# Reading a designed interface on the ATPase SrtF

## The surface under the binder

The target is SrtF, the ATP-binding protein of a bacterial lantibiotic transporter. The binder covers a mixed surface. At its center are greasy and aromatic residues: F81 on a strand, F88 and Y103 in loops, L99 and F100 on a helix. Around them lie charged groups: basic R73, K98 and R109 on helices, basic R86 in a loop, and acidic D90 and D151 in loops. The binder is a 91-residue miniprotein whose four helices and connecting loops lie across this patch.

Everything here, structures and outcomes alike, is computed; no effect has been tested at the bench.

Target sequence: MDKILSACHLSKSFGSQEVLTNINFDIQSGDIVGLIGKNGCGKTTLMKMILGLTSRTEGDIQFEGDSNYHTKRTVLNKIGFLLDCRLFEDFSAYDNLKLFSMYSSTFDRKKLDERITTLLTFVGLDNGKKPVKTYSFGMKQRLGLALALLDDPEFLILDEPFVGLDPAGVRIFLDYIVKLRQEKGVTILISSHQLHEIGEICDYFLFINEKRVEMHSKLGENKIIITLDHVVPELEECLKVLVDIKENQIILPQDVSTLNSILKLIYKYNGEIKDITIKESIEELFRGVKL

Starting binder, the first template: MEERIEEILAMLGLDPDEIDPDDEELYEEYRELREALREYFEEFEDGDIPPLGTGDGIQIAQPPEGKEFESQSEFRKFYRKRLLKRLKEAR

Predicted starting complex, target first:
Amino acid sequence: MDKILSACHLSKSFGSQEVLTNINFDIQSGDIVGLIGKNGCGKTTLMKMILGLTSRTEGDIQFEGDSNYHTKRTVLNKIGFLLDCRLFEDFSAYDNLKLFSMYSSTFDRKKLDERITTLLTFVGLDNGKKPVKTYSFGMKQRLGLALALLDDPEFLILDEPFVGLDPAGVRIFLDYIVKLRQEKGVTILISSHQLHEIGEICDYFLFINEKRVEMHSKLGENKIIITLDHVVPELEECLKVLVDIKENQIILPQDVSTLNSILKLIYKYNGEIKDITIKESIEELFRGVKL
Amino acid sequence: MEERIEEILAMLGLDPDEIDPDDEELYEEYRELREALREYFEEFEDGDIPPLGTGDGIQIAQPPEGKEFESQSEFRKFYRKRLLKRLKEAR
Repeated sequence: MDKILSACHLSKSFGSQEVLTNINFDIQSGDIVGLIGKNGCGKTTLMKMILGLTSRTEGDIQFEGDSNYHTKRTVLNKIGFLLDCRLFEDFSAYDNLKLFSMYSSTFDRKKLDERITTLLTFVGLDNGKKPVKTYSFGMKQRLGLALALLDDPEFLILDEPFVGLDPAGVRIFLDYIVKLRQEKGVTILISSHQLHEIGEICDYFLFINEKRVEMHSKLGENKIIITLDHVVPELEECLKVLVDIKENQIILPQDVSTLNSILKLIYKYNGEIKDITIKESIEELFRGVKL
Repeated sequence: MEERIEEILAMLGLDPDEIDPDDEELYEEYRELREALREYFEEFEDGDIPPLGTGDGIQIAQPPEGKEFESQSEFRKFYRKRLLKRLKEAR
């Protein structure tokens, strides 16, 4: 009932090259799900398999409990996507939306102009005659989002939607993603290398590593790690009842009150701080892996 | 309406003023698609775009598995063929 998408023993190979092997996961209806992993690890391949744009080698994918959804055009209209956005570059944003609306079956045609204008306003694009070929990459991405939303989808797939956006544009995009979930119950699968930003909005994560997928719950709290040059026994005794301590490293929650208490103890016993770092919870998954 | 149809055709690479005079196949494609678009627009009120009944959504513009469009010209040619097919099916 609550699952919108399910993958069971799903694999994909291109000839002899295995990309994804025996992956298993569920996506719950109404959730915002982050898809994370190294460049080239199979994020786009997985998204394309969900969309029916590339075939699976083994296993099964179900959308709303249907293993054959990709053969049913009216079901595929429930899935919107922003994936390598291809646009008519000599046309305005309005005319691009109008041309693609010819294939839609989900909205009142007498309100098409209003629908297009609303979508363009939402993504922050002008409803003028300016051809898309003059657009920045970020403007093209925002038009791609408008196209993905044209049929009022139930499930939205966003492949690296923040690339080319400045910080203000990323914030606006994040706010819309949250609004779509809250107001329309849209389920969203989003890939991004901007872990802080998606960590704010995602309910859980699918982490692709070594051709497999792991599901990770919401981000835990960040941690502060204080490294000392040495720890005298008296200091260790005081610290171990308050926080985690391993050798010369003190690990505490990111909380100013706790930090101040720990700093006072360190100074009381003449400890010398070698380093202070903040370890973000999502970044622990990427330990030793470059993004 | 006629001006709009010609704008769509030009966007799709079918501007009769720019077609190679010796490319009779492209001129025939232009005429065929223009007629199909005219019939499509005449069946509906001004400002309306009827559904083609396909259900393809945005996926109609995606290339075949394992391929990418290398140019706007290739994309336009692919799109023209898909659009004409859908327009004929809608009648």

## Helices 3 and 4 over the aromatic center

The first variant makes one swap, Y to F at position 79, on binder helix 4. Y79 lies against target F88 and Y103 and hydrogen-bonds to Y103. Annotation for the binder: this swap is predicted to make it bind the target no differently, so the template stays as it was. F79 gives up the hydrogen bond but touches F88, L99, F100 and Y103. The wider aromatic contact probably offsets the lost polar one.

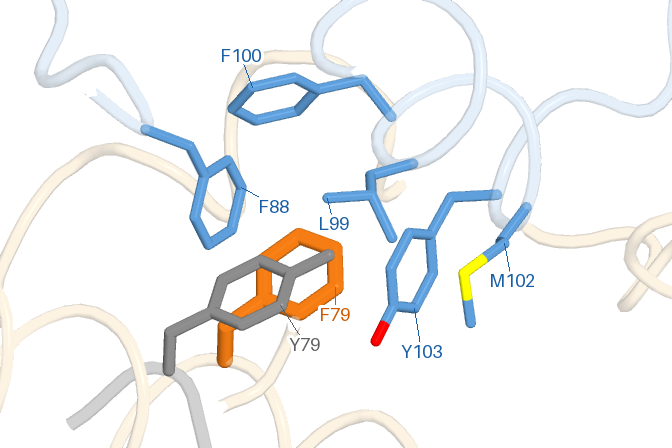
Close-up of Y79F, with the old side chain in gray, the new one in orange and target residues F88, L99, F100, M102 and Y103 in blue. Dashes in these pictures mark polar contacts in a single prediction; the description keeps to bonds found in a majority of the models.

The next variant pairs I to Q at position 58, on helix 3, with S to T at position 71, in the loop before helix 4. I58 rests on target F81 and L147; S71 has no steady contact. The predicted binding call for the pair is a large gain, and both swaps enter the template. Q58 still covers F81, now also hydrogen-bonds to its backbone, and touches A148. T71 contacts nothing steadily, so the new polar bond at 58 is the likelier source, though the two swaps were not separated.

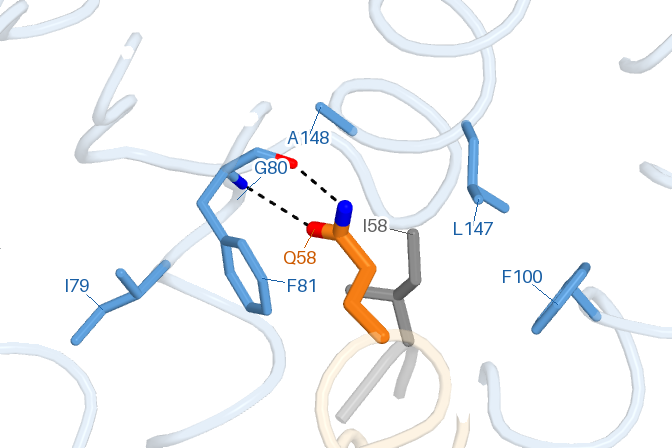
Close-up of I58Q beside target residues I79, G80, F81, F100, L147 and A148.

Two positions along helix 3, the swap is I to S at position 60. I60 packs against target Y103. If this swap goes ahead, the current template is predicted to remain much the better binder of the target, so I60 is kept. S60 still meets Y103, but binder residues I8, M11 and Y79 lose contacts with L99, F88 and Y103 respectively. A small polar serine likely gives the aromatic ring too little greasy surface.

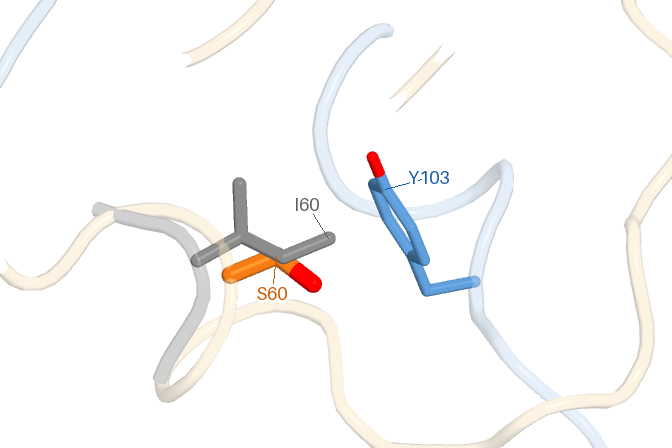
Close-up of I60S beside target residue Y103.

Back on helix 4, the swap is F to A at position 75. F75 sits against target R86, L87 and F88. Flag on this one: a large predicted loss of affinity, and the template does not change. The modelled binder takes up a different pose, in which A75 touches only D90. Alanine is probably too small to replace the ring's contact with F88.

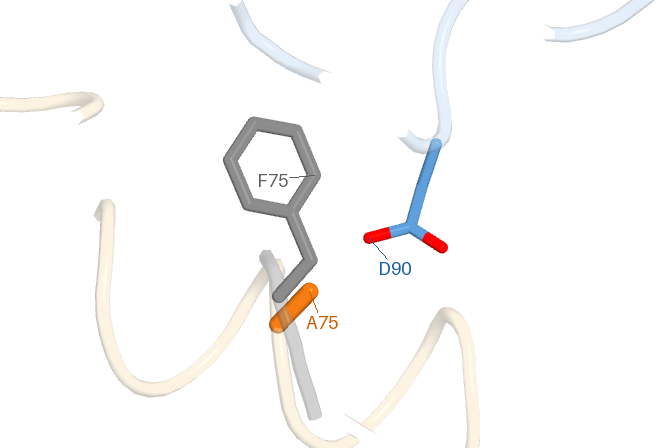
Close-up of F75A beside target residue D90, with the old binder laid onto the new pose.

## The loops and the charged rim

This variant makes four swaps together: L to R at 12, L to M at 52, Q to T at 59 and E to D at 65. In the template, L12 packs on target F88. L52 pairs backbone to backbone with M102 and covers M102 and Y103. Q59 lies on L53 and F81, while E65 forms a salt bridge with K12 and a hydrogen bond with T54 of the target. Annotation for the binder: the set is predicted to make it bind the target far worse, and none of the four is kept. The model finds no placement it can trust, so there are no new contacts to read. Putting a charge at 12, where leucine met a phenylalanine, is one plausible problem, but the set cannot assign blame.

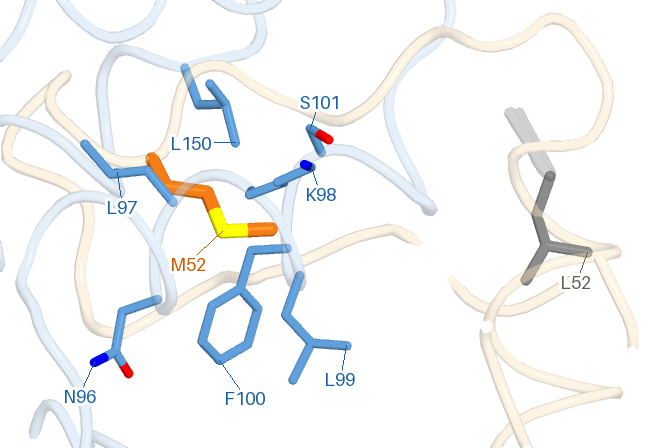
Close-up of L52M beside target residues N96, L97, K98, L99, F100, S101 and L150, with the variant laid onto the earlier design's pose.

At the start of helix 4, the swap is Q to E at position 72. Q72 hydrogen-bonds to the backbone of target L87 and E89 and packs on E89. The predicted binding call is a gain, and E72 joins the template. E72 forms a salt bridge with target R86, keeps the bond to the E89 backbone and reaches F88 and D90. The binder also shifts: R4 gains hydrogen bonds to the backbone of M102 and S104, while D48 loses its salt bridge with K98. The new charge pairing with R86 likely helps, despite acidic D90 close by.

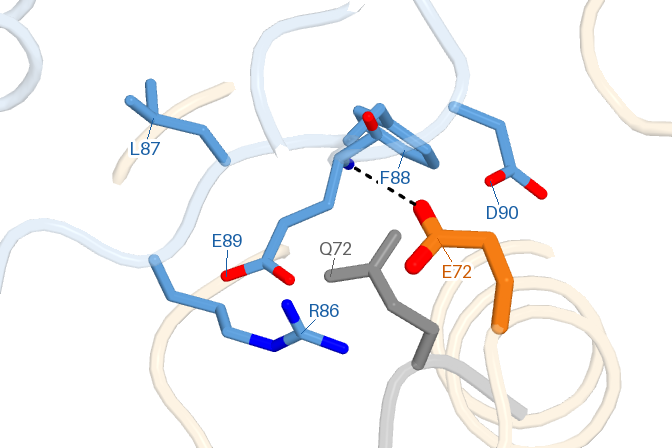
Close-up of Q72E beside target residues R86, L87, F88, E89 and D90.

In the loop before helix 3, the swap is P to E at position 50. P50 packs on target R73 and T74. If this swap goes ahead, the template is predicted to be outperformed as a binder of the target, so E50 is carried forward. The E50 side chain hydrogen-bonds to the backbone of R73 and T74 while still packing on T74. Proline's side chain cannot form such bonds, which probably accounts for the gain.

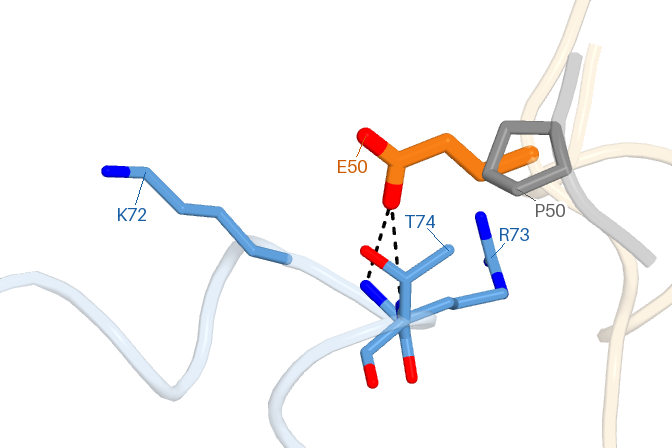
Close-up of P50E beside target residues K72, R73 and T74.

## Helix 1 and the start of helix 3

On helix 1, the swap is E to H at position 7. E7 bridges two basic target residues, K98 and R109, and packs on M102. Flag on this one: a predicted loss of affinity, so E7 stays. H7 keeps only the M102 contact. Losing a negative charge between two positive ones is the likely reason.

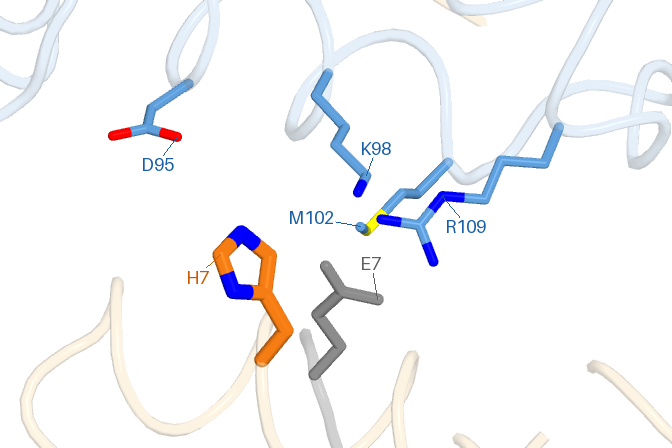
Close-up of E7H beside target residues D95, K98, M102 and R109.

At the start of helix 3, the swap is T to F at position 54. T54 packs on target L147 and L150 and hydrogen-bonds to D151 through both its backbone and its side chain. Annotation for the binder: this swap is predicted to make it bind the target worse, and T54 is retained. F54 keeps the backbone bond and the L150 contact, but loses L147 and lies against S101, S104 and D151. A large greasy ring is probably a poor match for those polar neighbors.

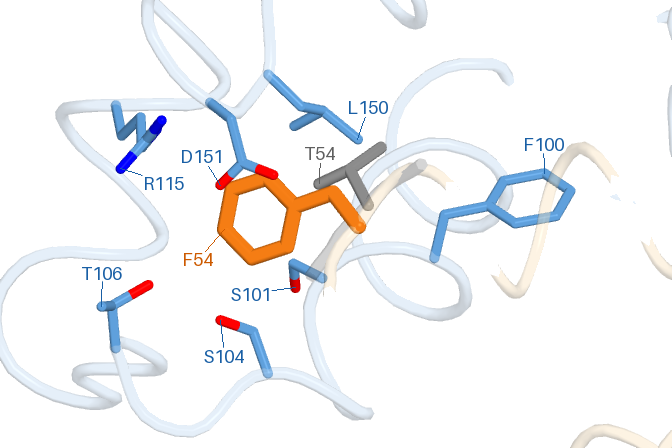
Close-up of T54F beside target residues F100, S101, S104, T106, R115, L150 and D151.

## Several positions at once

Here four swaps arrive together: D to R at 46, G to I at 57, Q to M at 62 and Y to F at 79. D46 has no steady contact, and G57 only grazes target F100 and Y103. Q62 hydrogen-bonds to the backbone of L83 and D84. Y79 packs on F88 and F100 and bonds to Y103. The predicted binding call is a gain, and all four swaps enter the template. I57 now packs firmly on F100 and Y103, M62 covers L53 and D84, F79 keeps F88, and R46 touches nothing steadily. The added greasy surface at 57 is an attractive explanation, but no variant isolates it.

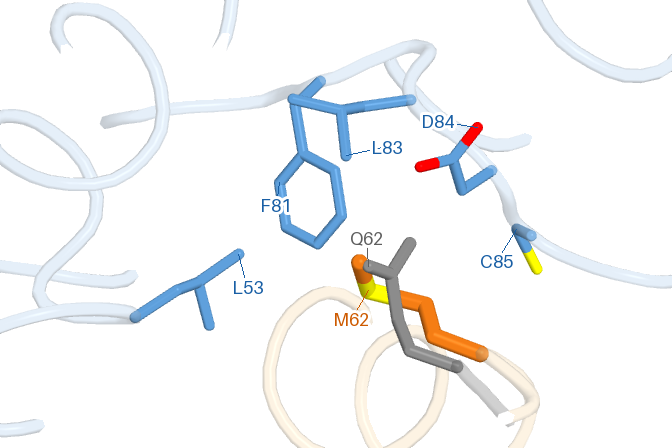
Close-up of Q62M beside target residues L53, F81, L83, D84 and C85.

The next set is I to L at 8, D to E at 56, Q to P at 58 and P to Q at 63. I8 packs on target M102 and Y103. D56 forms a salt bridge with R73 and a hydrogen bond with N77. Q58 bonds to the F81 backbone and packs on F81, C85, F100 and L147, and P63 rests on R86. If this set goes ahead, the template is predicted to remain by far the better binder of the target, so none is adopted. L8 trades Y103 for L99, E56 keeps the salt bridge but not N77, and Q63 still meets R86. P58 keeps F81 but loses the hydrogen bond, which may be the costliest change, though the four are not separated.

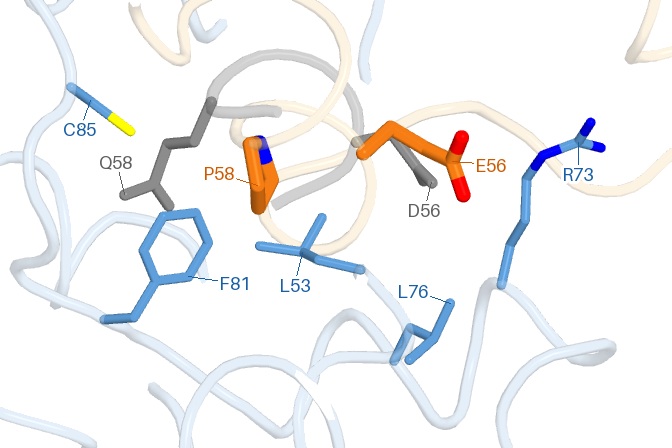
Close-up of Q58P and D56E beside target residues L53, R73, L76, F81 and C85, with the old binder laid onto the new pose.

## The rim near R73 and the helix 1 face

In the loop leading into helix 3, the swap is G to L at position 53. G53 makes only slight contact with target R73, N77 and D151. Flag on this one: a possible no-op for affinity, by prediction, and the template keeps glycine. L53 packs on N77, while E50 loses its packing on K72 and T74. The small gain and the small losses may cancel.

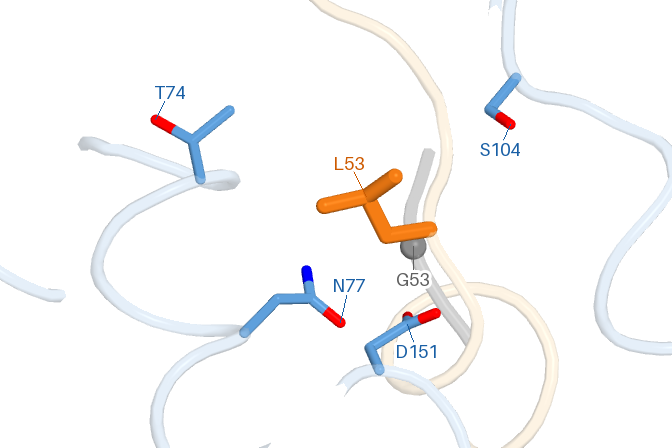
Close-up of G53L beside target residues T74, N77, S104 and D151.

On helix 1, the swap is I to V at position 8. I8 packs on target M102 and Y103. Annotation for the binder: this swap is predicted to make it bind the target no differently, so isoleucine stays. V8 touches the same two residues, as expected of a slightly smaller side chain that is just as greasy.

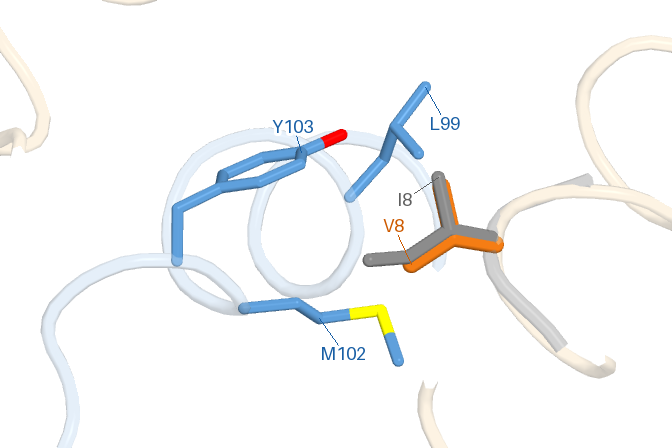
Close-up of I8V beside target residues L99, M102 and Y103.

On helix 3, the swap is D to Q at position 56. D56 has its salt bridge with target R73 and its hydrogen bond with N77. The predicted binding call is no change, and D56 stays in the template. Q56 keeps only packing on R73. The contacts don't explain why losing both polar links costs so little.

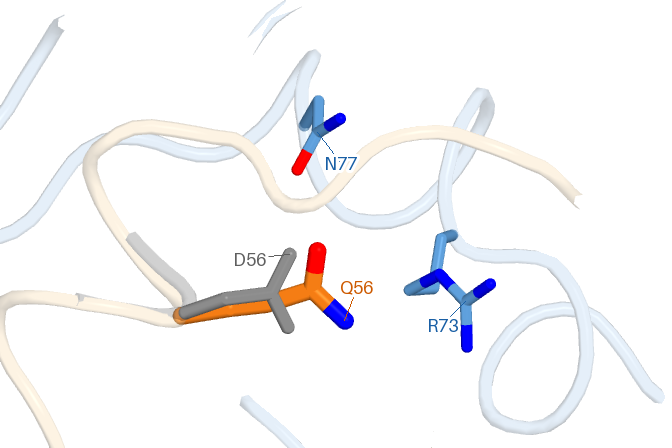
Close-up of D56Q beside target residues R73 and N77.

Two swaps come next: E to D at position 7 and T to L at position 54. E7 still bridges target K98 and R109, and T54 still packs on L147 and L150 and bonds to D151. If the pair goes ahead, the template is predicted to be matched as a binder of the target, and it is left unchanged. D7 keeps both salt bridges and M102. L54 loses its hydrogen bonds to D151 but packs on F100, L147, L150 and D151. That greasy contact may make up for the lost bonds.

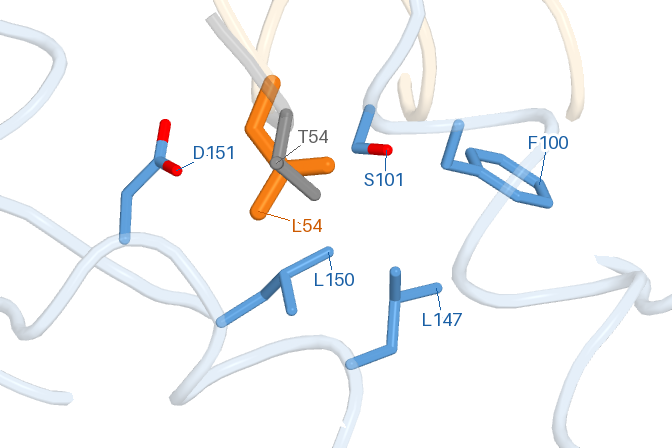
Close-up of T54L beside target residues F100, S101, L147, L150 and D151.

## Helix 2 along the Y103 loop

This variant combines Y to M at position 40 with F to Q at position 44. Y40 packs on target Y103 and hydrogen-bonds to its backbone; F44 packs on S104 and S105. Flag on the pair: a predicted no-op for affinity, and neither swap is taken up. M40 keeps the packing but not the bond, while Q44 keeps its packing and adds hydrogen bonds to S105 and to the backbone of Y103 and S105. One polar contact seems to be exchanged for others.

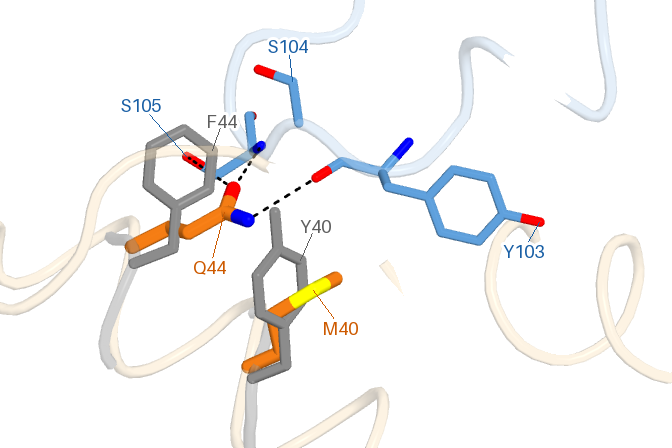
Close-up of F44Q and Y40M beside target residues Y103, S104 and S105.

## The best design

The best design is the template that took in the four swaps at 46, 57, 62 and 79. With the earlier changes, it carries P50E, I58Q, S71T and Q72E as well. It is predicted to bind far better than the starting binder.

Final binder: MEERIEEILAMLGLDPDEIDPDDEELYEEYRELREALREYFEEFERGDIEPLGTGDIQQIAMPPEGKEFETESEFRKFFRKRLLKRLKEAR

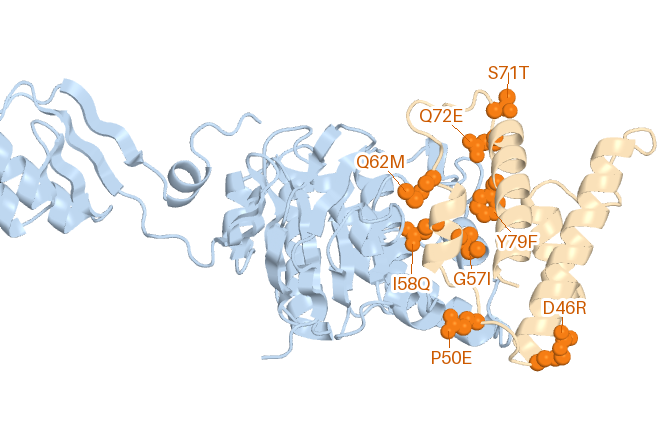
The whole final complex, with the target in pale blue, the binder in pale orange and the side chains that differ from the start as orange spheres.

## What this surface asks for

The predictions favor greasy bulk over the target's aromatic center. Position 60 wants a side chain like isoleucine against Y103, and position 75 wants a large ring against F88; serine and alanine there are predicted to cost a great deal. Position 8 accepts isoleucine or valine. Position 79 tolerates phenylalanine in place of tyrosine, and isoleucine at 57 looks useful, though it was tried only in company.

Around that center, polar groups should be matched to their neighbors. The predictions favor glutamate at 72, facing target R86, and at 50, where it reaches the backbone of R73 and T74. Position 7 should stay acidic to pair with K98 and R109: histidine is predicted to weaken binding, while aspartate was tolerated alongside T54L. Position 58 favors glutamine, which covers F81 and bonds to its backbone; proline there is suspect, but was tried only within a set.

Some positions are more forgiving. At 54, threonine or leucine appears acceptable, but phenylalanine does not. Position 56 need not be charged, position 53 gains nothing from leucine, and 40 and 44 tolerated their joint change. What to avoid, then, is shrinking the side chains that cover the aromatic center, removing the acid that faces K98 and R109, and forcing a bulky ring in beside S101, S104 and D151.